The target was a putative divalent-cation tolerance protein from Dinoroseobacter: MTEALAPETPLHLSVTCPDVETAKLLGRRALSARLVACANVLPGVSSLYWWQGTLCEDAEVLLSFKTLERHRTALAALIAQGHPYELPAITWIPVAMSDDLVAWITAETEG

The starting binder was a nanobody of 113 residues, numbered sequentially rather than by an antibody scheme: QVQLVESGGGLVQPGRSLRLSCAASGYTISDSSSAWYRQAPGKQRELVASIKSDGTTLYADSVKGRFTISRDNGKNTVYLQMNSLKPEDTAVYYCNVRRGTYWGQGTQVTVSS

This is the structural model for those sequences.
């Protein structure tokens, strides 16, 4: 049985991007929309995956956010709309955080 | 075997237009997203425009309103119409399909007085 996450549950939400400028653009859009408290951009990702029987390798950039479950759907939609991939790999995990950090994330995403 | 061949680059004066073409063989361009990237000397490659399988288009802020990405499924070709060209648009332009899996060899665009 799958449990729904409480709206205040802290999340890391991430997506891989084709380049740093795309990742920064999406990061700025998410911050401006007050859907996230923080965007981290990590270059130097090597992505290996299967496509139609071929093993592919791409250089990518990881874009990661700190947010809450209540913003997840809107955040995922905003990222997908501005993402150049046909199916961007948007994923999220619940994460334990200190009360002070949750309070900061909550305050930055009020609006 | 998938091949992408870009064409249509050249030397033009500021304010002029160019149309780039990316002809695909061995791959049906309507099956996934296609994109144009560019790389200027000493800079990282950047996304210029993309078109998804459903026709949705995206543009970098620096080219929005001046460039138009399109495709002709009958010719299996992706286009980039570049209007009001500026010296800052000088770069090698690359066609890309299938999320970075297939790349063309690039076509040079030079915009100078």
């Amino acid at each position: 049985m799958t449990e729904a996450l409480a709206p205040e549950t802290p999340l890391h939400l991430s997506v891989t991007c084709p380049d740093v400028e795309t990742a920064k653009l999406l990061g700025r859009r998410a911050l401006s929309a007050r859907l996230v408290a923080c965007a981290n951009v990590l270059p130097g990702v090597s992505s290996l995956y299967w496509w139609q029987g071929t093993l592919c390798e791409d250089a990518e950039v990881l874009l990661s956010f700190k947010t809450l479950e209540r913003h997840r759907t809107a955040l995922a939609a905003l990222i997908a709309q501005g993402h150049p991939y046909e199916l961007p790999a948007i994923t999220w995990i619940p994460v334990a955080m200190s009360d002070d950090l949750v309070a900061w994330i909550t305050a930055e995403t009020e609006g | 075997q998938v091949q992408l061949v870009e064409s249509g680059g050249g030397l033009v004066q500021p304010g002029r237009s160019l149309r780039l073409s990316c002809a695909a063989s061995g791959y049906t361009i309507s099956d996934s997203s296609s994109a144009w990237y560019r790389q200027a000397p000493g800079k990282q490659r950047e996304l210029v425009a993309s078109i998804k399988s459903d026709g949705t288009t995206l543009y970098a802020d620096s080219v929005k309103g001046r460039f138009t990405i399109s495709r002709d499924n009958g010719k299996n070709t992706v286009y980039l119409q570049m209007n009001s060209l500026k010296p800052e648009d000088t770069a090698v332009y690359y066609c890309n399909v299938r999320r970075g899996t297939y790349w063309g060899q690039g076509t040079q665009v030079t915009v100078s007085s």

The site on the target combined an exposed loop, His83 to Glu86, with strands bearing aromatic Tyr49 and Trp51 and acidic Asp58 and Glu60. Every judgement of binding below came from a predicted score for the interface, and the structures too were computed rather than measured. Each mutant was compared with its parent, the best design up to that point.

## Mutant 1: S50F, R99F

In the starting binder, Ser50 lay against target Pro84, while Arg99 paired with Glu60 and touched Tyr85. With phenylalanine at both positions, predicted affinity decreased, and no reliable binding mode emerged. Loss of the salt bridge may have contributed, although neither mutation was tested alone.

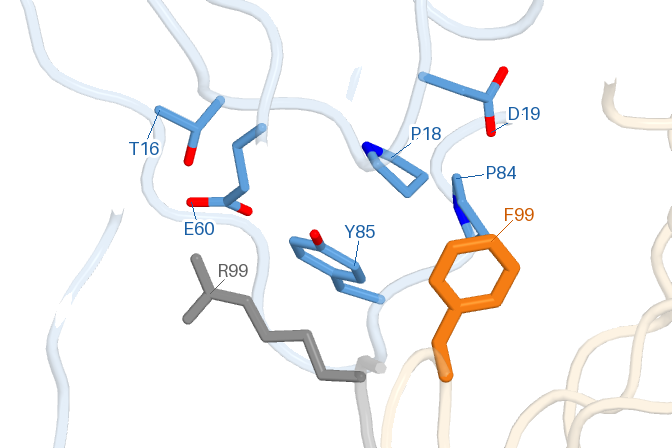
R99F near target Glu60 and Tyr85, with the old side chain gray, the new one orange and target residues blue. Here and below, any dashes link polar atoms that lie close in one sampled model; the text follows the consensus of the predictions, so the two can differ.

## Mutant 2: K52S, L58F, G100N

Binder Lys52 hydrogen-bonded to the backbone of target Ala80 and His83, Leu58 covered Gly82 to Pro84, and Gly100 grazed Asp58. The mutant was inferior by the score and could not be placed with confidence. Serine was probably too short to reproduce the lysine's bonds.

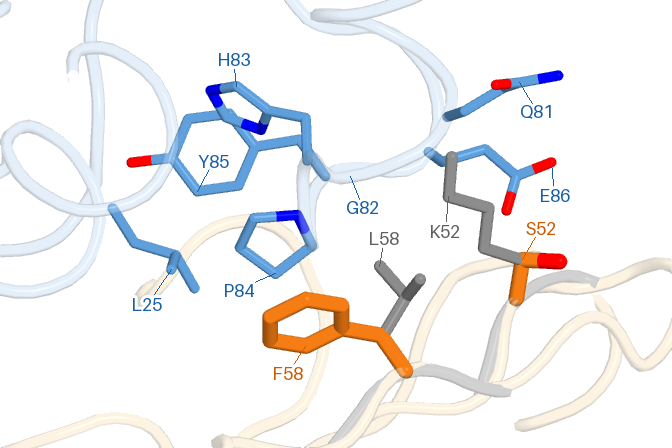
K52S and L58F overlaid on the parent's pose, near target Leu25 and Gln81 to Glu86.

## Mutant 3: S53G, R98N, R99Q

These mutations removed the binder's Ser53 hydroxyl, which bonded to target Glu86, and two arginines, which met Trp51, Glu60 and Tyr85. Predicted affinity decreased, and the pose became uncertain. Losing two positive charges plausibly suited this acidic surface poorly.

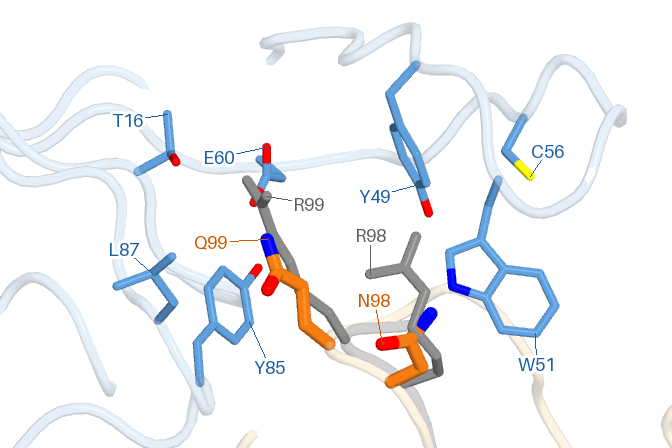
R98N and R99Q near target Trp51, Glu60 and Tyr85.

## Mutant 4: R99W, T101V

Binder Arg99 formed the salt bridge to target Glu60, and Thr101 bonded to Tyr49 and touched Cys56. Replacing both gave a design inferior by the score, with no dependable pose. Tryptophan lacks the charge and valine the hydroxyl, so lost polar interactions were a likely cause.

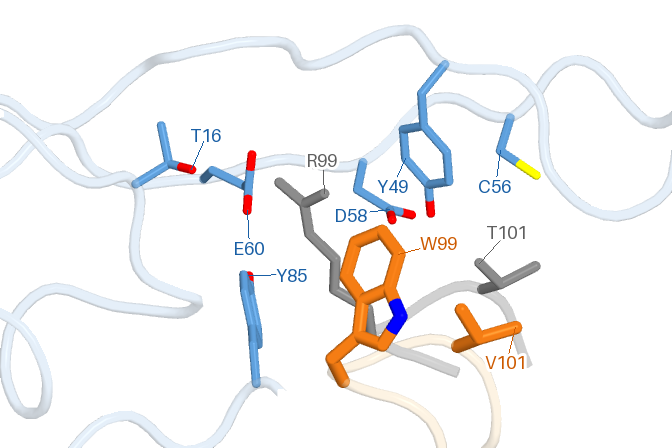
R99W and T101V near target Tyr49, Cys56, Glu60 and Tyr85.

## Mutant 5: T57I

Thr57, in the binder's CDR2, made no persistent contact with the target. Isoleucine left predicted affinity essentially unchanged, and the parent was retained. The new residue also stayed out of contact, which probably explained the indifference.

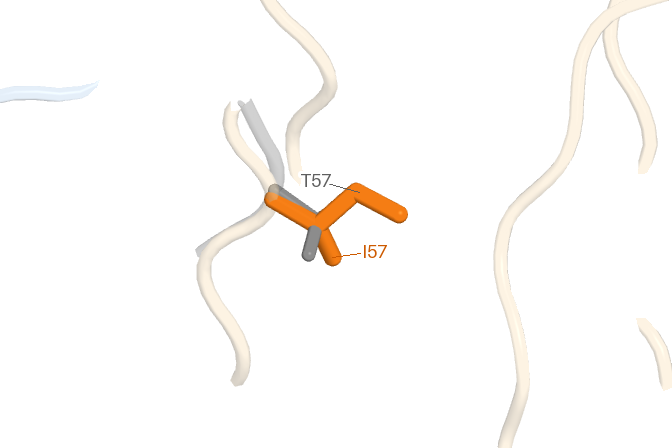
T57I, with no target residue near enough to be drawn.

## Mutant 6: K52M

Binder Lys52, bonded to the backbone of target Ala80 and His83, was here replaced alone. Predicted affinity decreased, and the complex was no longer confidently modelled. Methionine offers similar length without the ammonium group, suggesting that the charged, hydrogen-bonding tip mattered.

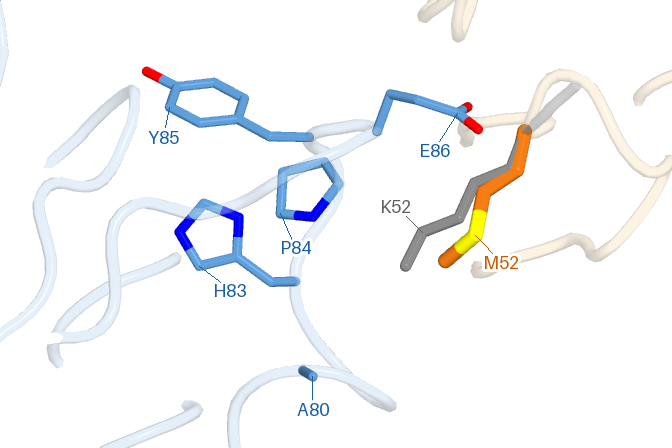
K52M overlaid on the parent's pose, near target Ala80 and His83 to Glu86.

## Mutant 7: S33G, S53F, R98E

Binder Ser33 and Ser53 both hydrogen-bonded to target Glu86, and Arg98 rested on Trp51. The triple mutant proved inferior by the score. Its placement was unreliable, but removing two hydroxyls or adding negative charge near an acidic surface could each have been costly.

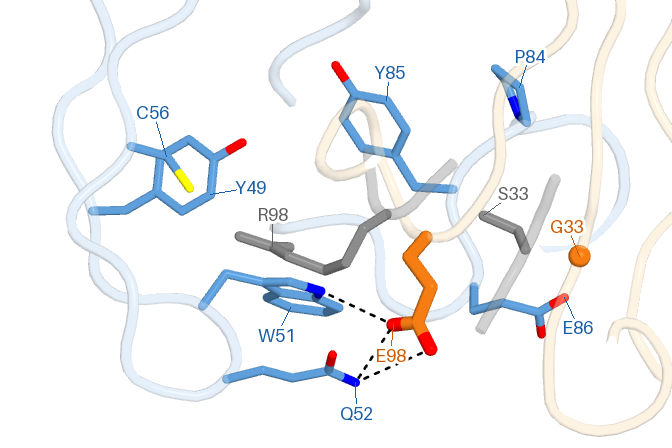
S33G and R98E near target Trp51, Tyr85 and Glu86.

## Mutant 8: L58F, T101N

The parent's Leu58 lay across target Gly82 to Pro84, and its Thr101 contacted Tyr49 and Cys56. Predicted affinity increased greatly, and this mutant became the parent.

In a shifted pose, Phe58 reached target Thr22 and Leu25 while retaining Pro84, and Asn101 bonded to Asp58 and the Glu57 backbone. Binder Ser50 gained a bond to the Pro84 backbone and Arg98 a salt bridge to Asp58, although Arg99 lost Glu60 and Tyr85. The larger ring probably helped by spanning helix and loop, but its contribution could not be separated from that of Asn101.

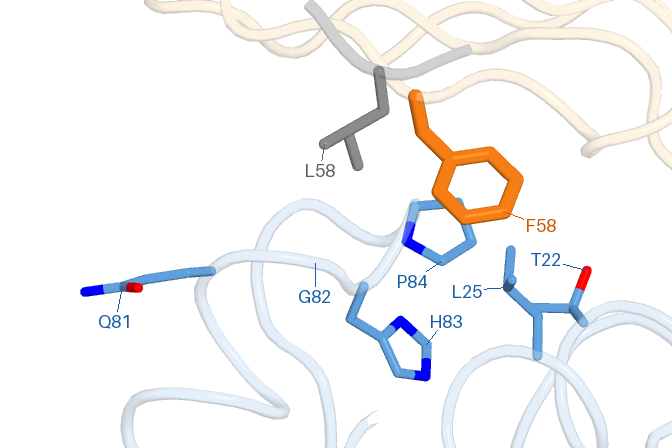
L58F near target Thr22, Leu25 and Pro84.

## Mutant 9: S50I

Binder Ser50 now hydrogen-bonded to the backbone of target Pro84. The isoleucine mutant was far inferior by the score. Ile50 touched Pro84 without that bond, and binder Lys52 lost contacts with Tyr85 and Glu86. A bulkier, nonpolar side chain apparently disturbed the fit against the loop.

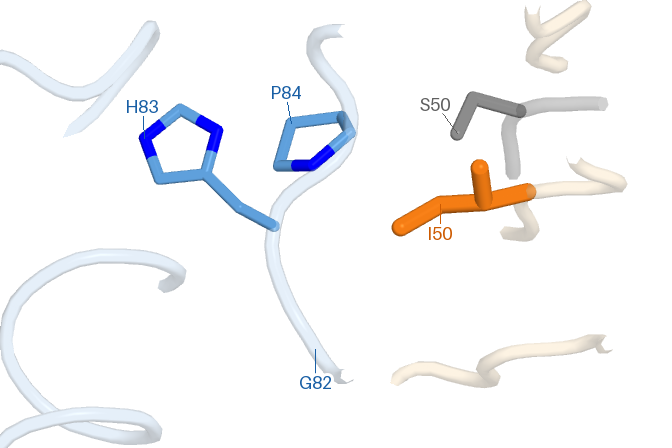
S50I beside target Gly82, His83 and Pro84.

## Mutant 10: F58L, R98E, G100R

Binder Phe58 contacted target Thr22, Leu25 and Pro84, Arg98 paired with Asp58 and Glu60, and Gly100 brushed Trp51 and Cys56. Together, the mutations decreased predicted affinity. Leu58 fell back to Gly82 through Pro84, and Glu98 touched Tyr85 and Glu86 without salt bridges. These losses seemingly outweighed the contacts of Arg100 with Tyr49 and Trp51.

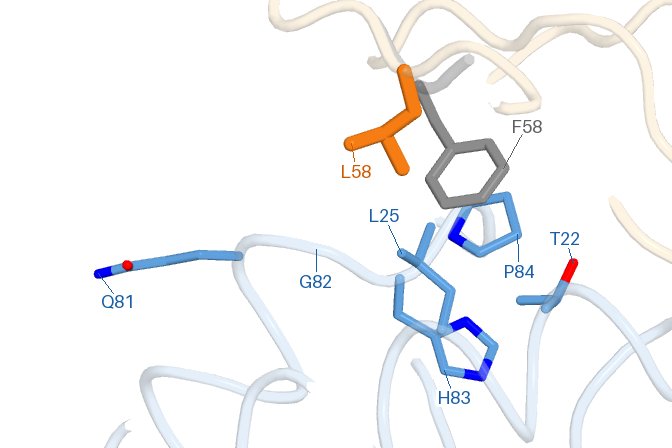
F58L near target Thr22, Leu25 and Gly82 to Pro84.

## Mutant 11: F58G, R98K

This pair removed the binder's ring from target Thr22, Leu25 and Pro84 while conserving the charge facing Asp58 and Glu60. The result was inferior by the score. Lys98 kept both salt bridges, whereas Gly58 made no lasting contact, so the missing ring was the likelier cause.

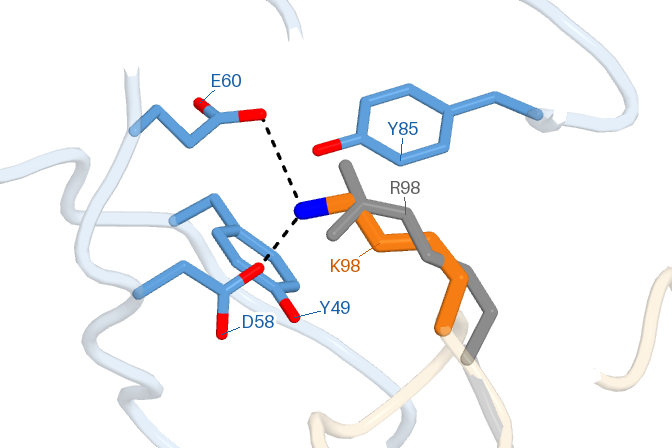
R98K among target Tyr49, Asp58, Glu60 and Tyr85.

## Mutant 12: T57I, R98G, G100Q

Binder Thr57 had no stable partner, Arg98 engaged target Asp58, Glu60 and Tyr85, and Gly100 only skimmed the surface. Predicted affinity increased, and all three mutations were carried forward.

The pose moved again. Gln100 nestled against target Pro18, Asp58 and Tyr85, bonding to Tyr85 and the Ala59 backbone. Gly98 scarcely reached Trp51, and Ile57 bonded to Gln81 through its own backbone. Glycine may have made room for a glutamine network that more than repaid the lost salt bridges, though no mutant isolated this effect.

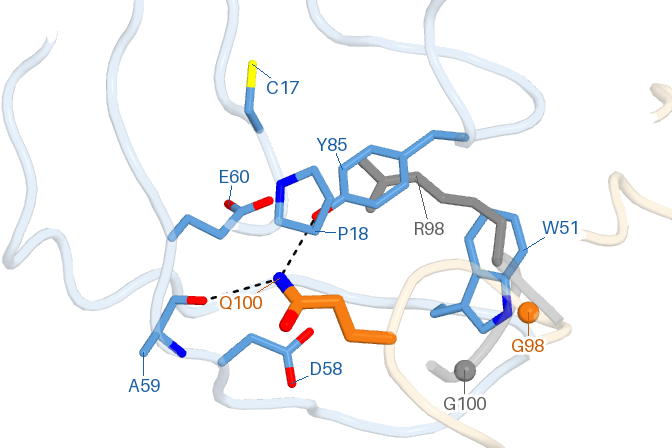
R98G and G100Q near target Pro18, Asp58, Ala59 and Tyr85, with the old binder overlaid on the new pose.

## Mutant 13: S33G, S50R

Binder Ser33 bonded to the backbone of target Pro84 and Glu86, while Ser50 lightly touched His83 and Pro84. A large decrease in predicted affinity followed their replacement. Gly33 kept only its backbone bond to Glu86. Arg50 bonded to the Pro84 backbone, but the pose shifted and binder Lys52 lost Ala80. Both the missing hydroxyl and the added bulk may have hurt.

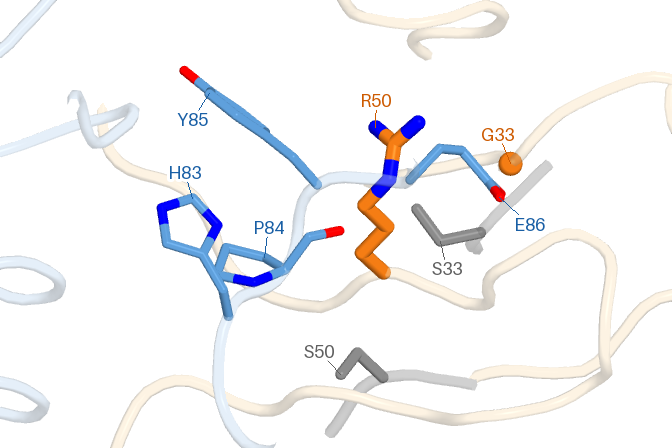
S33G and S50R along target His83 to Glu86.

## Mutant 14: N101H

In the current parent, Asn101 hydrogen-bonded to target Tyr49. Histidine was superior by the score and was retained. It preserved that bond and added packing against Trp51 and Cys56, probably because its flat, polar ring could serve both purposes.

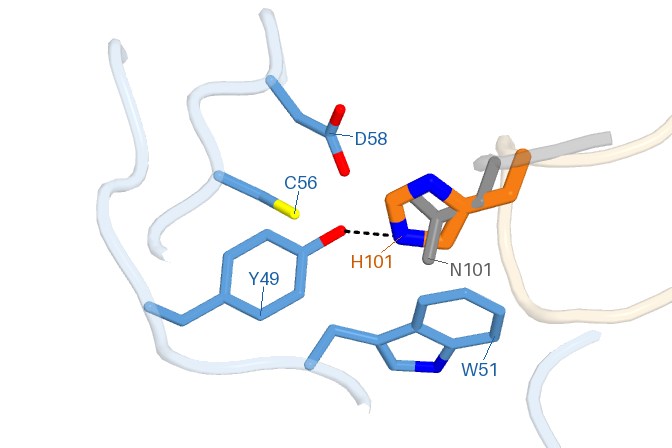
N101H near target Tyr49, Trp51 and Cys56.

## Mutant 15: D31E, S33R, K52Y

Binder Asp31 had no regular contact, whereas Ser33 held target Pro84 to Glu86 and Lys52 bonded to the backbone of Ala80, His83 and Tyr85. Predicted affinity decreased sharply. The binder moved, with Arg33 pairing with target Asp19, Tyr52 meeting Thr22 and Leu25, and Glu31 remaining free. The new contacts apparently could not replace the bonds along the loop.

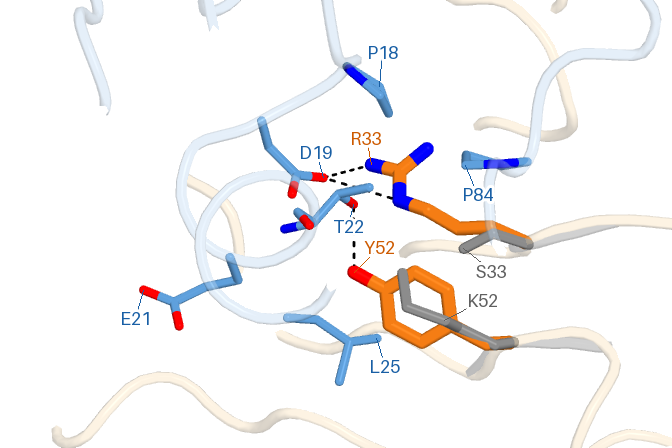
S33R and K52Y near target Asp19, Thr22 and Leu25, with the old binder overlaid on the new pose.

## Mutant 16: S33L, S50G, G98F

Binder Ser33 bonded to target Pro84 and Glu86, while Ser50 and Gly98 made only glancing contacts. By the score, this mutant was far inferior. Phe98 lay against Trp51, but Leu33 hardly engaged the loop and Gly50 lost contact. The loss of the Ser33 bonds was again a plausible, though unisolated, cause.

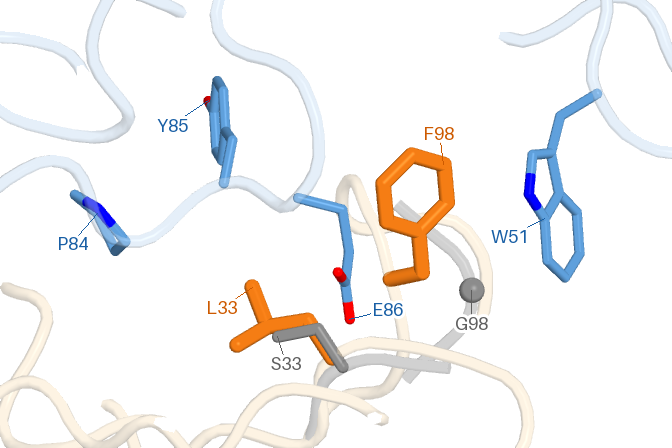
S33L and G98F near target Trp51 and Pro84 to Glu86, with the old binder overlaid on the new pose.

## The final design and the target's preferences

Mutant 14 was the best design, far superior to the start by the score, and carried T57I, L58F, R98G, G100Q and T101H: QVQLVESGGGLVQPGRSLRLSCAASGYTISDSSSAWYRQAPGKQRELVASIKSDGTIFYADSVKGRFTISRDNGKNTVYLQMNSLKPEDTAVYYCNVGRQHYWGQGTQVTVSS

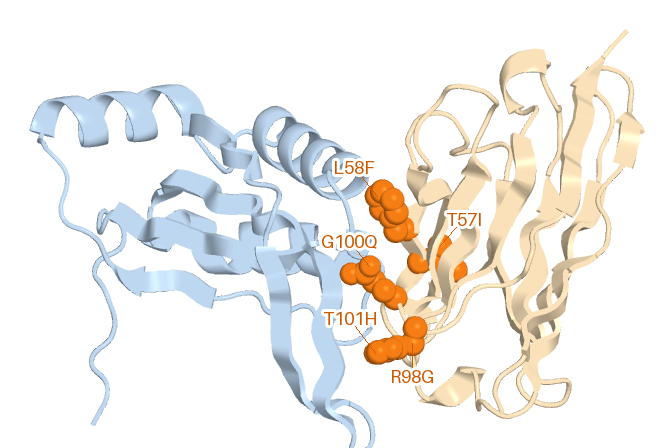
The final complex, with the target pale blue, the binder pale orange and side chains differing from the start as orange spheres.

The predictions favored a binder that held the target's Ala80 to Glu86 segment through hydrogen bonds, using small hydroxyl side chains at binder positions 33 and 53 and lysine at 52, with serine kept at 50. Single mutants supported Ser50 and Lys52, whereas the evidence for Ser33 and Ser53 came from combinations. An aromatic ring was favored at binder position 58, where it finally lay against target Leu25, Arg29, Gln81 and Gly82.

In CDR3, the preferred combination was glycine at 98, arginine at 99 opposite target Glu60, glutamine at 100 bonding to Ala59 and Tyr85, and histidine at 101 beside Tyr49 and Trp51. The predictions argued against bulky residues at binder positions 33, 50 and 53, loss of the charge at 52 or 99, a smaller residue at 58, and an acid at 98, although most of these changes were seen only alongside others.